Interviewer: How does a nanobody grip strands and loops where greasy side chains lie among amides and a charged lysine? That is the problem at this site on phage P2 GpU, from Gimesia.

The target sequence: MSAPIVHAGFQFPGIHQELIFGSPEANFQINEVFGLDGITLLDGGVGARQINVQMWLYDSYSTTGQLNTKLRAIKDHILNKGDLIDSQGTFFDDVVFLNFDHIQGPLYDSDIGWWKRIRLNFLELTP

The starting nanobody: QVQLQESGGGLVQPGGSLRLSCAASGTVSSLDILGWYRQAPGKERELVASIVLNRYITYAESVEGRFTISRDNVKNTLYLQMNSLKPEDTAMYYCRDHDSDSWGQGTQVTVSS

Predicted complex (target, then binder):
Amino acid sequence: MSAPIVHAGFQFPGIHQELIFGSPEANFQINEVFGLDGITLLDGGVGARQINVQMWLYDSYSTTGQLNTKLRAIKDHILNKGDLIDSQGTFFDDVVFLNFDHIQGPLYDSDIGWWKRIRLNFLELTP
Amino acid sequence: QVQLQESGGGLVQPGGSLRLSCAASGTVSSLDILGWYRQAPGKERELVASIVLNRYITYAESVEGRFTISRDNVKNTLYLQMNSLKPEDTAMYYCRDHDSDSWGQGTQVTVSS
Repeated sequence: MSAPIVHAGFQFPGIHQELIFGSPEANFQINEVFGLDGITLLDGGVGARQINVQMWLYDSYSTTGQLNTKLRAIKDHILNKGDLIDSQGTFFDDVVFLNFDHIQGPLYDSDIGWWKRIRLNFLELTP
Repeated sequence: QVQLQESGGGLVQPGGSLRLSCAASGTVSSLDILGWYRQAPGKERELVASIVLNRYITYAESVEGRFTISRDNVKNTLYLQMNSLKPEDTAMYYCRDHDSDSWGQGTQVTVSS
């Protein structure tokens, strides 16, 4: 069982696969957004990098109550920004938890109980 | 501090449309992480739609295909276009800037025949 992923002080409550990284986009143009207060940069030179990871959430054999509680906690974490710490202890600064996708389940298995697989989607703003 | 003000709510028949606006003012924020939330009586506040870096958009399953979030960077205004409204969309709608943890006052949307 791998160490949990931690993001912005929140320890994700599942068993995860390895993180999948997108390449940072190179952005050589200066992005100017002229609003009420002048220039606001949407890109800081190097584009944001996506970080995705699949995660298995487990529950009991009788109900889906713990699964639902875990999903609620993950949902409440959406759009939080902070450090992402992977299972190897590597820090990624300035990461937003964008959302998660429902991949499979909830399903019942006689050996492991109720379970669900999700995919976490993060955005590293300054890779 | 960013100040946020919602407008555009109202009473509408099922199947109707509304466009909510959220105007941002005050101390400059990057406004990089913005969201629309809603709260019906007796229920928890829920995220409806989000836009990050004016590019990465998400929707709650219950509204996907019917609602559209957008931003006018010139006016610093966040919008929520709500189409095909249903009675279950009845709620107080709030905008939020996550970086400053600022909320608007809310605008009521009521969908009834």

Designer: Every structure and binding outcome here is computed, not measured. Numbering runs sequentially along each chain, following no antibody scheme. At the start, the binder's Leu47, Ser50 and His98 rest on the target's strand residue Leu79. Its Ile33 meets Leu79, Lys81 and Val96, while its Val52, Leu53 and Tyr56 meet Leu98, Leu125 and Leu123 respectively. Each mutation alters the binder, and each design is compared with the incumbent, the best so far.

Interviewer: Take valine in place of Arg55, a CDR2 residue with no steady contact, and glutamine in place of Asp99, which forms a salt bridge from CDR3 to the target's Lys81. What happens to the interaction?

Designer: It is predicted to loosen, and no reliable pose emerges. Glutamine lacks the charge to pair with lysine, a plausible cost, though the valine may contribute.

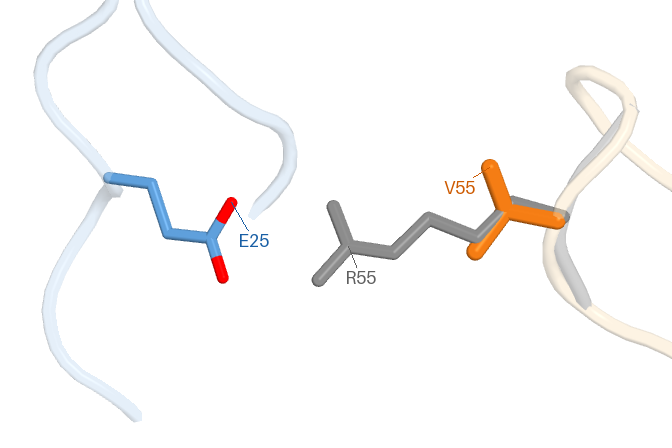
Valine in place of Arg55, laid onto the earlier pose near the target's Glu25, with the old side chain gray, the new one orange and target residues blue. In every panel, a dashed line is a polar contact in that particular model; only those that persist from model to model count as bonds in the text.

Interviewer: Briefly, binding with asparagine in place of Ser50, which sits in CDR2 against the target's Leu79, and tyrosine in place of Arg55?

Designer: Badly impaired in the prediction, with no clear placement. A larger polar group may sit poorly against leucine.

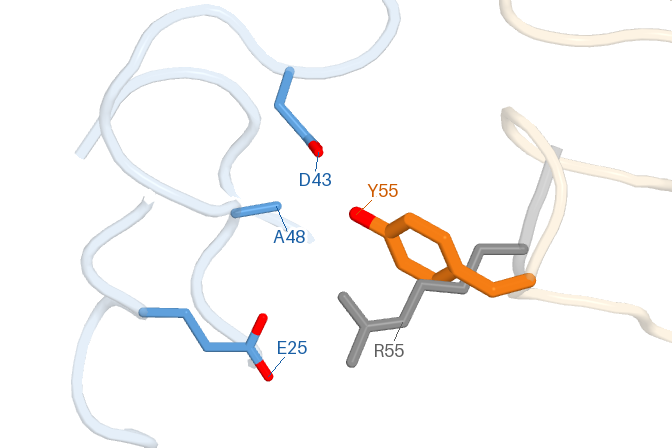
Tyrosine in place of Arg55, laid onto the earlier pose near the target's Glu25, Asp43 and Ala48.

Interviewer: Good or bad: lysine in place of Ser30, in CDR1 without a steady partner, and isoleucine in place of Tyr56, which lies on the target's Leu123?

Designer: Bad for predicted binding, and the pose is uncertain. Isoleucine may not replace the ring's broad face, but the added charge could matter too.

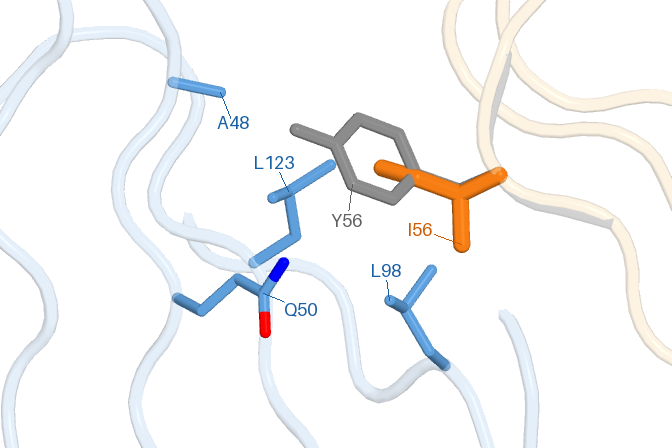
Isoleucine in place of Tyr56, laid onto the earlier pose near the target's Ala48, Gln50, Leu98 and Leu123.

Interviewer: Stronger or weaker with isoleucine in place of Ser50, beside the target's Leu79, and proline in place of Asp99, the partner of its Lys81?

Designer: Much weaker, as modelled, with no settled pose. Proline gives up the charge and constrains the backbone, while isoleucine may crowd Leu79.

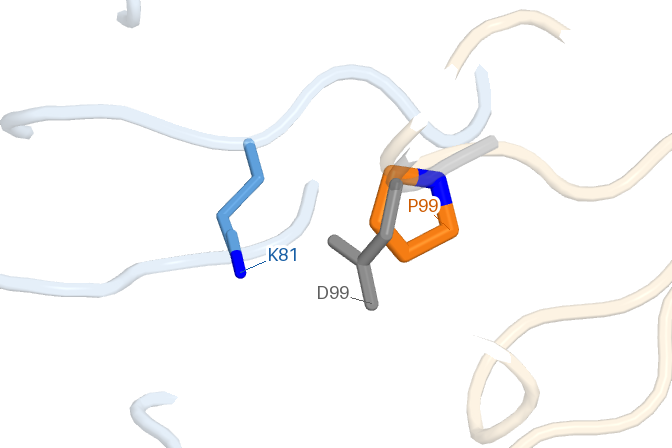
Proline in place of Asp99, laid onto the earlier pose beside the target's Lys81.

Interviewer: Explain the effect of arginine in place of Leu53, which touches the target's loop residue Leu125 from CDR2, and valine in place of His98, which touches its Leu79 from CDR3.

Designer: They enhance predicted binding, and this becomes the incumbent. Arg53 lies against the target's Gly44 and Leu125 and hydrogen bonds to the Leu125 backbone. Val98 keeps the Leu79 contact, and the binder's Tyr56 gains the target's Gln50. Arginine offers both a hydrocarbon stem and a donor tip, and valine suits a greasy neighbour, so either may help.

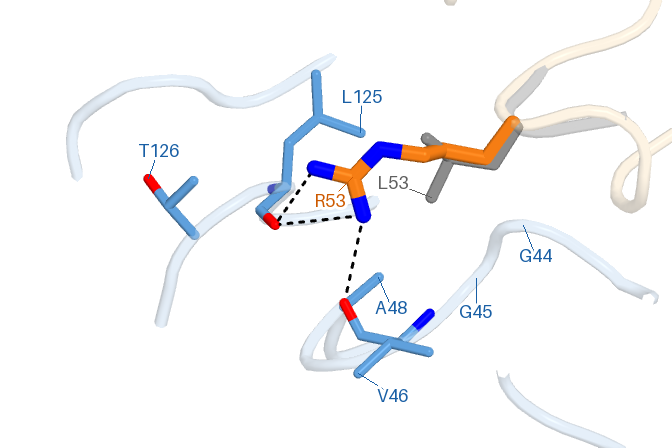
Arginine in place of Leu53, with the old binder laid onto the new pose, near the target's Gly44, Leu125 and Thr126.

Interviewer: Does it improve or spoil binding to put aspartate in place of Gly35 and lysine in place of Arg96? They only graze the target's Leu79 and Asn80, from CDR1 and CDR3 respectively.

Designer: It severely spoils computed binding, leaving no dependable pose. Glycine may leave room that a side chain would take away, and a carboxylate is a poor neighbour for leucine.

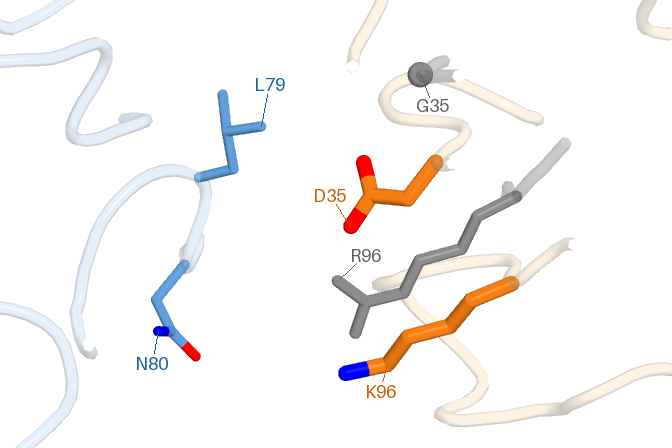
Aspartate in place of Gly35 and lysine in place of Arg96, with the target's Leu79 and Asn80.

Interviewer: Now tyrosine in place of Arg53, which holds the target's Leu125, and phenylalanine in place of Tyr56, now against its Gln50, Leu98 and Leu123. What do they do to the interaction?

Designer: It is expected to loosen greatly, and the binder cannot be placed with confidence. A rigid ring may fail to reproduce arginine's backbone bond, and position 56 loses its hydroxyl as well.

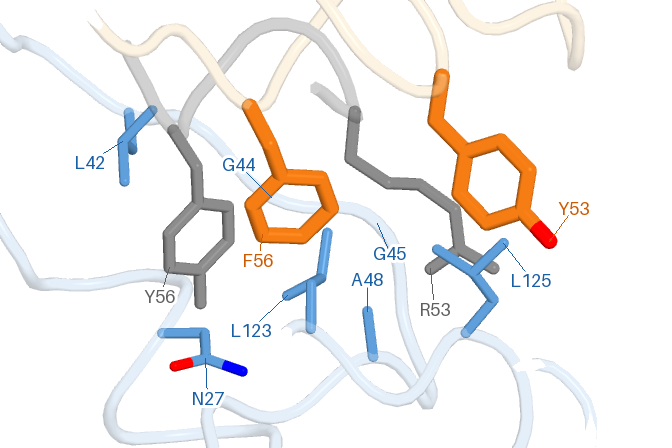
Tyrosine in place of Arg53 and phenylalanine in place of Tyr56, near the target's Gly44, Leu123 and Leu125.

Interviewer: And binding with phenylalanine in place of Tyr56 again, alongside proline in place of Arg96, which brushes the target's Asn80?

Designer: Heavily impaired, by prediction. Phe56 keeps all three of tyrosine's partners, Pro96 has no steady one, and the binder's Thr58 gains a hydrogen bond to the target's Asn99. These contacts don't explain the drop. Proline may strain the base of CDR3.

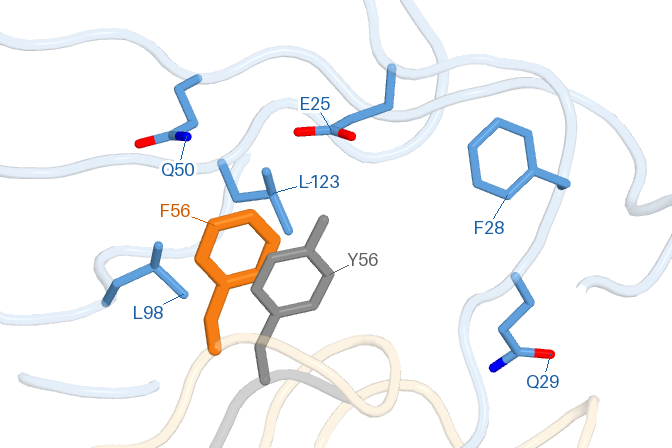
Phenylalanine in place of Tyr56, with target residues including Gln50, Leu98 and Leu123.

Interviewer: Is it good or bad to have leucine in place of Ser50, on the target's Leu79, and valine in place of Ile57, a CDR2 residue with no lasting contact?

Designer: Very bad for modelled binding, without a convincing pose. Valine is a modest trim, so I suspect bulk at position 50, where asparagine and isoleucine also accompany large losses.

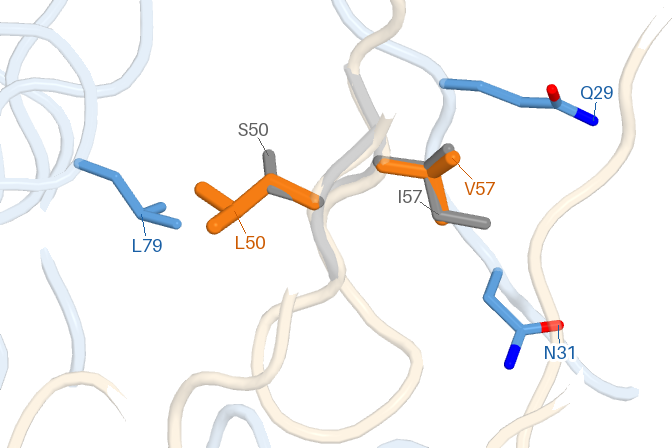
Leucine in place of Ser50 and valine in place of Ile57, laid onto the earlier pose near the target's Gln29, Asn31 and Leu79.

Interviewer: Consider leucine in place of Ile33, which meets the target's Leu79, Lys81 and Val96 from CDR1, and tryptophan in place of Thr58, which meets its Leu98 and Asn99 from CDR2. A stronger binder than the incumbent, or a weaker one?

Designer: A stronger one, as predicted, and the new incumbent. The pose shifts. Leu33 keeps Lys81 and Val96 but trades Leu79 for Leu125, while Trp58 keeps Asn99 and trades Leu98 for the loop residue Ile78. The binder's Glu44 loses both a salt bridge to the target's Arg72 and an unfavorable approach to its Asp76. The broad indole may cover more greasy surface, but the credit cannot be divided between the mutations.

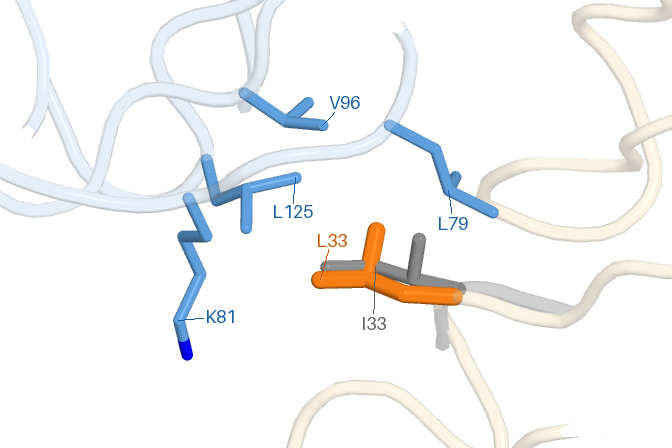
Leucine in place of Ile33, with the target's Leu79, Lys81, Val96 and Leu125.

Interviewer: Explain what follows from leucine in place of Tyr56, on the target's Gln50, Leu98 and Leu123, and methionine in place of Trp58, on its Ile78 and Asn99.

Designer: Predicted binding falls sharply. In a shifted pose, Leu56 touches the target's Ile30 and Leu98, and Met58 only Leu98. The binder's Val52 loses Leu98, and its Glu44 nears the like-charged Asp76 again. Its Arg96 gains hydrogen bonds to the target's Asn80 and Leu79 backbone, which apparently cannot make up for two lost rings.

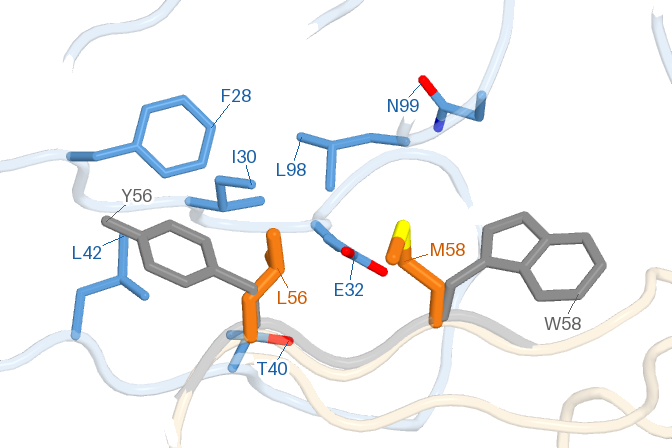
Leucine in place of Tyr56 and methionine in place of Trp58, with the old binder laid onto the new pose, near the target's Ile30, Leu98 and Asn99.

Interviewer: What about asparagine in place of Leu33, which contacts the target's Lys81, Val96 and Leu125, and leucine in place of Gly35, at the edge of its Leu79? Do they help or harm?

Designer: They harm computed binding greatly, and no firm pose appears. An amide probably suits that greasy patch poorly, and position 35 may again lack room.

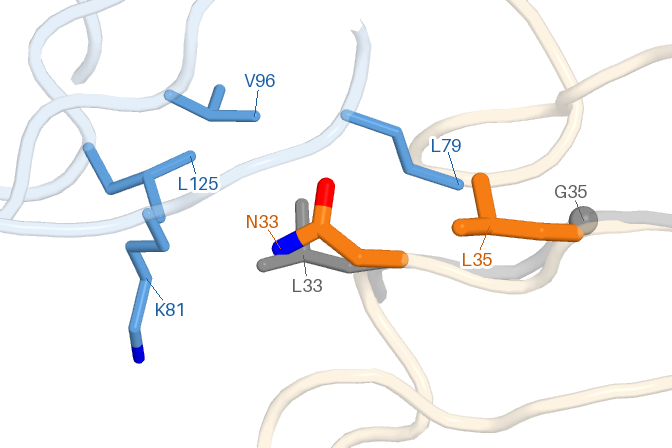
Asparagine in place of Leu33 and leucine in place of Gly35, laid onto the earlier pose near the target's Leu79, Lys81, Val96 and Leu125.

Interviewer: Say what happens with glutamate in place of Leu33, in that same patch, and lysine in place of Arg53, which bonds to the target's Leu125 backbone.

Designer: The modelled interaction loosens drastically, and the placement is unreliable. Glutamate might seem a match for Lys81, but it also brings charge to Val96 and Leu125. Lysine keeps arginine's charge without its flat, branched donor group, which may matter.

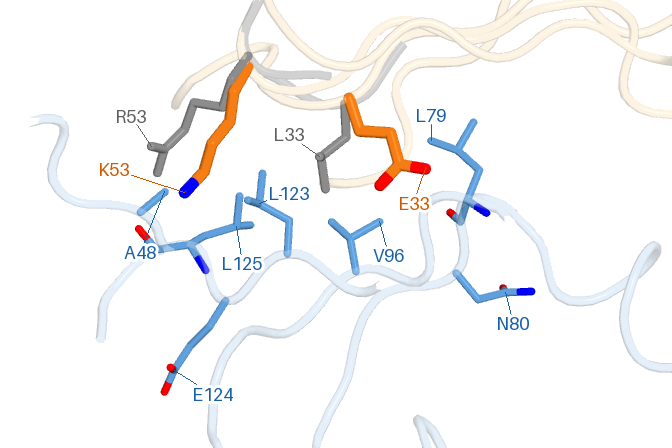
Glutamate in place of Leu33 and lysine in place of Arg53, laid onto the earlier pose near the target's Val96, Glu124 and Leu125.

Interviewer: In brief, arginine in place of Leu33 and proline in place of Asp99, both of which contact the target's Lys81?

Designer: Expected binding is far poorer, with no trustworthy pose. That lysine would lose its acidic partner and gain a positive neighbour, likely a costly combination.

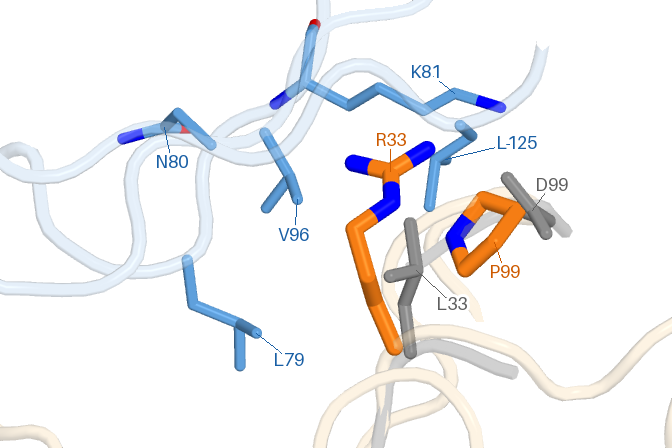
Arginine in place of Leu33 and proline in place of Asp99, laid onto the earlier pose near the target's Lys81, Val96 and Leu125.

Interviewer: Good or bad: isoleucine in place of Leu33, restoring the original residue by the target's Val96, and asparagine in place of Arg96, which now skims its Leu79?

Designer: Bad, the prediction says. The pose moves, Ile33 keeps leucine's partners and adds Leu79, and Asn96 makes no steady contact. The contacts don't account for the loss, and with position 96 also changed, this doesn't prove leucine superior.

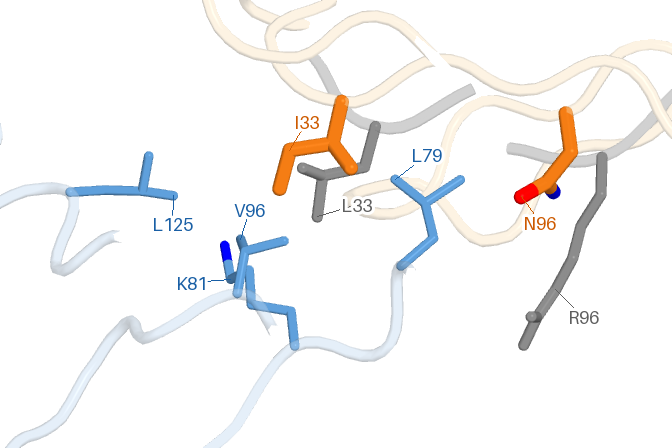
Isoleucine in place of Leu33 and asparagine in place of Arg96, with the target's Leu79, Lys81, Val96 and Leu125.

Interviewer: Is the binder stronger or weaker with phenylalanine in place of Tyr56, on the target's Gln50, Leu98 and Leu123, and threonine in place of Ile57, which has no steady partner?

Designer: Weaker, as computed. Phe56 keeps those contacts and adds the target's Gly44, and Thr57 just brushes its Asn99, so no lost contact explains it. Every phenylalanine design loses ground, hinting that the hydroxyl matters, though each carries another mutation.

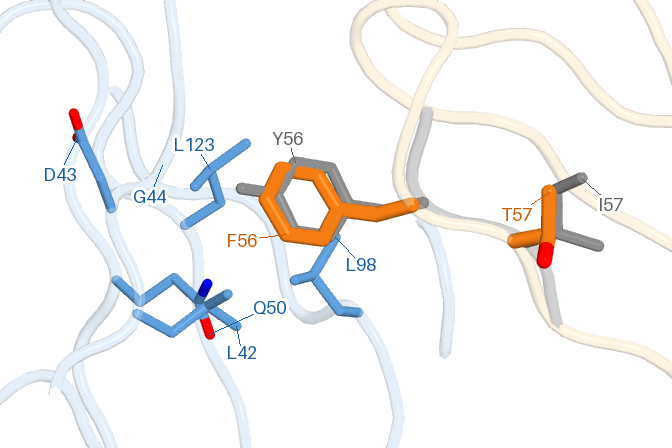
Phenylalanine in place of Tyr56 and threonine in place of Ile57, near the target's Gly44, Gln50, Leu98 and Leu123.

Interviewer: Explain the effect of leucine in place of Ser50 and glutamine in place of Val98, both against the target's Leu79.

Designer: They greatly impair predicted binding, and the pose is unresolved. Leu79 probably meets too much bulk from one and an unwelcome amide from the other.

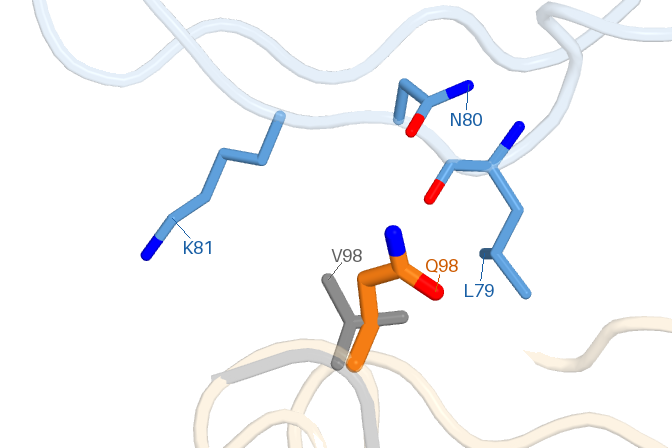
Glutamine in place of Val98, laid onto the earlier pose near the target's Leu79, Asn80 and Lys81.

Interviewer: Does binding improve or suffer with tryptophan in place of Leu34, a CDR1 residue in faint contact with the target's Leu79, and tyrosine in place of Ser50, which rests on it?

Designer: It suffers badly in the model, which finds no secure pose. Position 34 usually points into a nanobody's core, so tryptophan may disturb the fold, and tyrosine likely overfills position 50.

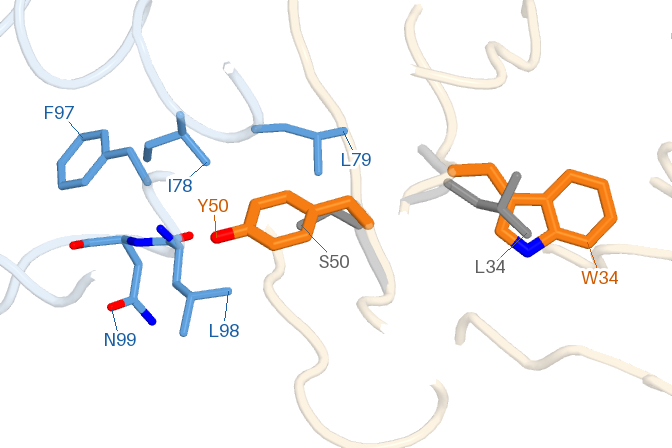
Tryptophan in place of Leu34 and tyrosine in place of Ser50, laid onto the earlier pose near the target's Ile78, Leu79 and Leu98.

Interviewer: What happens to the interaction with valine in place of Arg53, on the target's Leu125, and proline in place of Tyr56, on its Gln50, Leu98 and Leu123?

Designer: It is predicted to loosen severely, with the placement in doubt. Valine's side chain cannot donate a hydrogen bond, and proline removes the aromatic face and may distort CDR2.

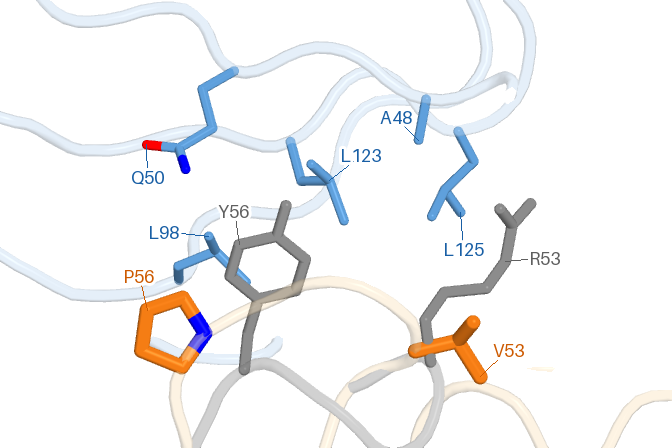
Valine in place of Arg53 and proline in place of Tyr56, laid onto the earlier pose near the target's Gln50, Leu98, Leu123 and Leu125.

Interviewer: Which design comes out best overall?

Designer: The one with leucine in place of Ile33, arginine in place of Leu53, tryptophan in place of Thr58 and valine in place of His98. Its predicted binding is far better than the starting design's, though confidence in the interface is only moderate.

Its sequence: QVQLQESGGGLVQPGGSLRLSCAASGTVSSLDLLGWYRQAPGKERELVASIVRNRYIWYAESVEGRFTISRDNVKNTLYLQMNSLKPEDTAMYYCRDVDSDSWGQGTQVTVSS

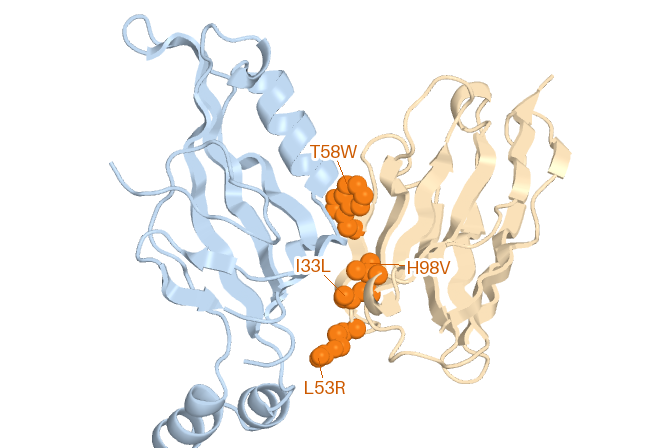
The whole final complex, with the target pale blue, the binder pale orange and side chains that differ from the start as orange spheres.

Interviewer: So what does this target want from a binder?

Designer: The predictions favor close, mostly nonpolar cover for the target's Leu79, supplied by the binder's framework residues Tyr37 and Leu47, a small Ser50 and a compact Val98. They favor an aliphatic side chain at binder position 33, against Lys81, Val96 and Leu125. In CDR2 they favor Val52 on the target's Leu98, Tyr56 across its Gln50, Leu98 and Leu123, and Trp58 on its Ile78 and Asn99. Two polar anchors complete the interface: the binder's Arg53 to the Leu125 backbone, and its Asp99 to Lys81.

They disfavor enlarging the binder's Gly35 or Ser50, putting polar or charged groups at position 33, giving up the CDR2 rings or either anchor, and replacing Arg96, despite its faint contact. Since the mutations all come in pairs, each single-position preference remains an inference.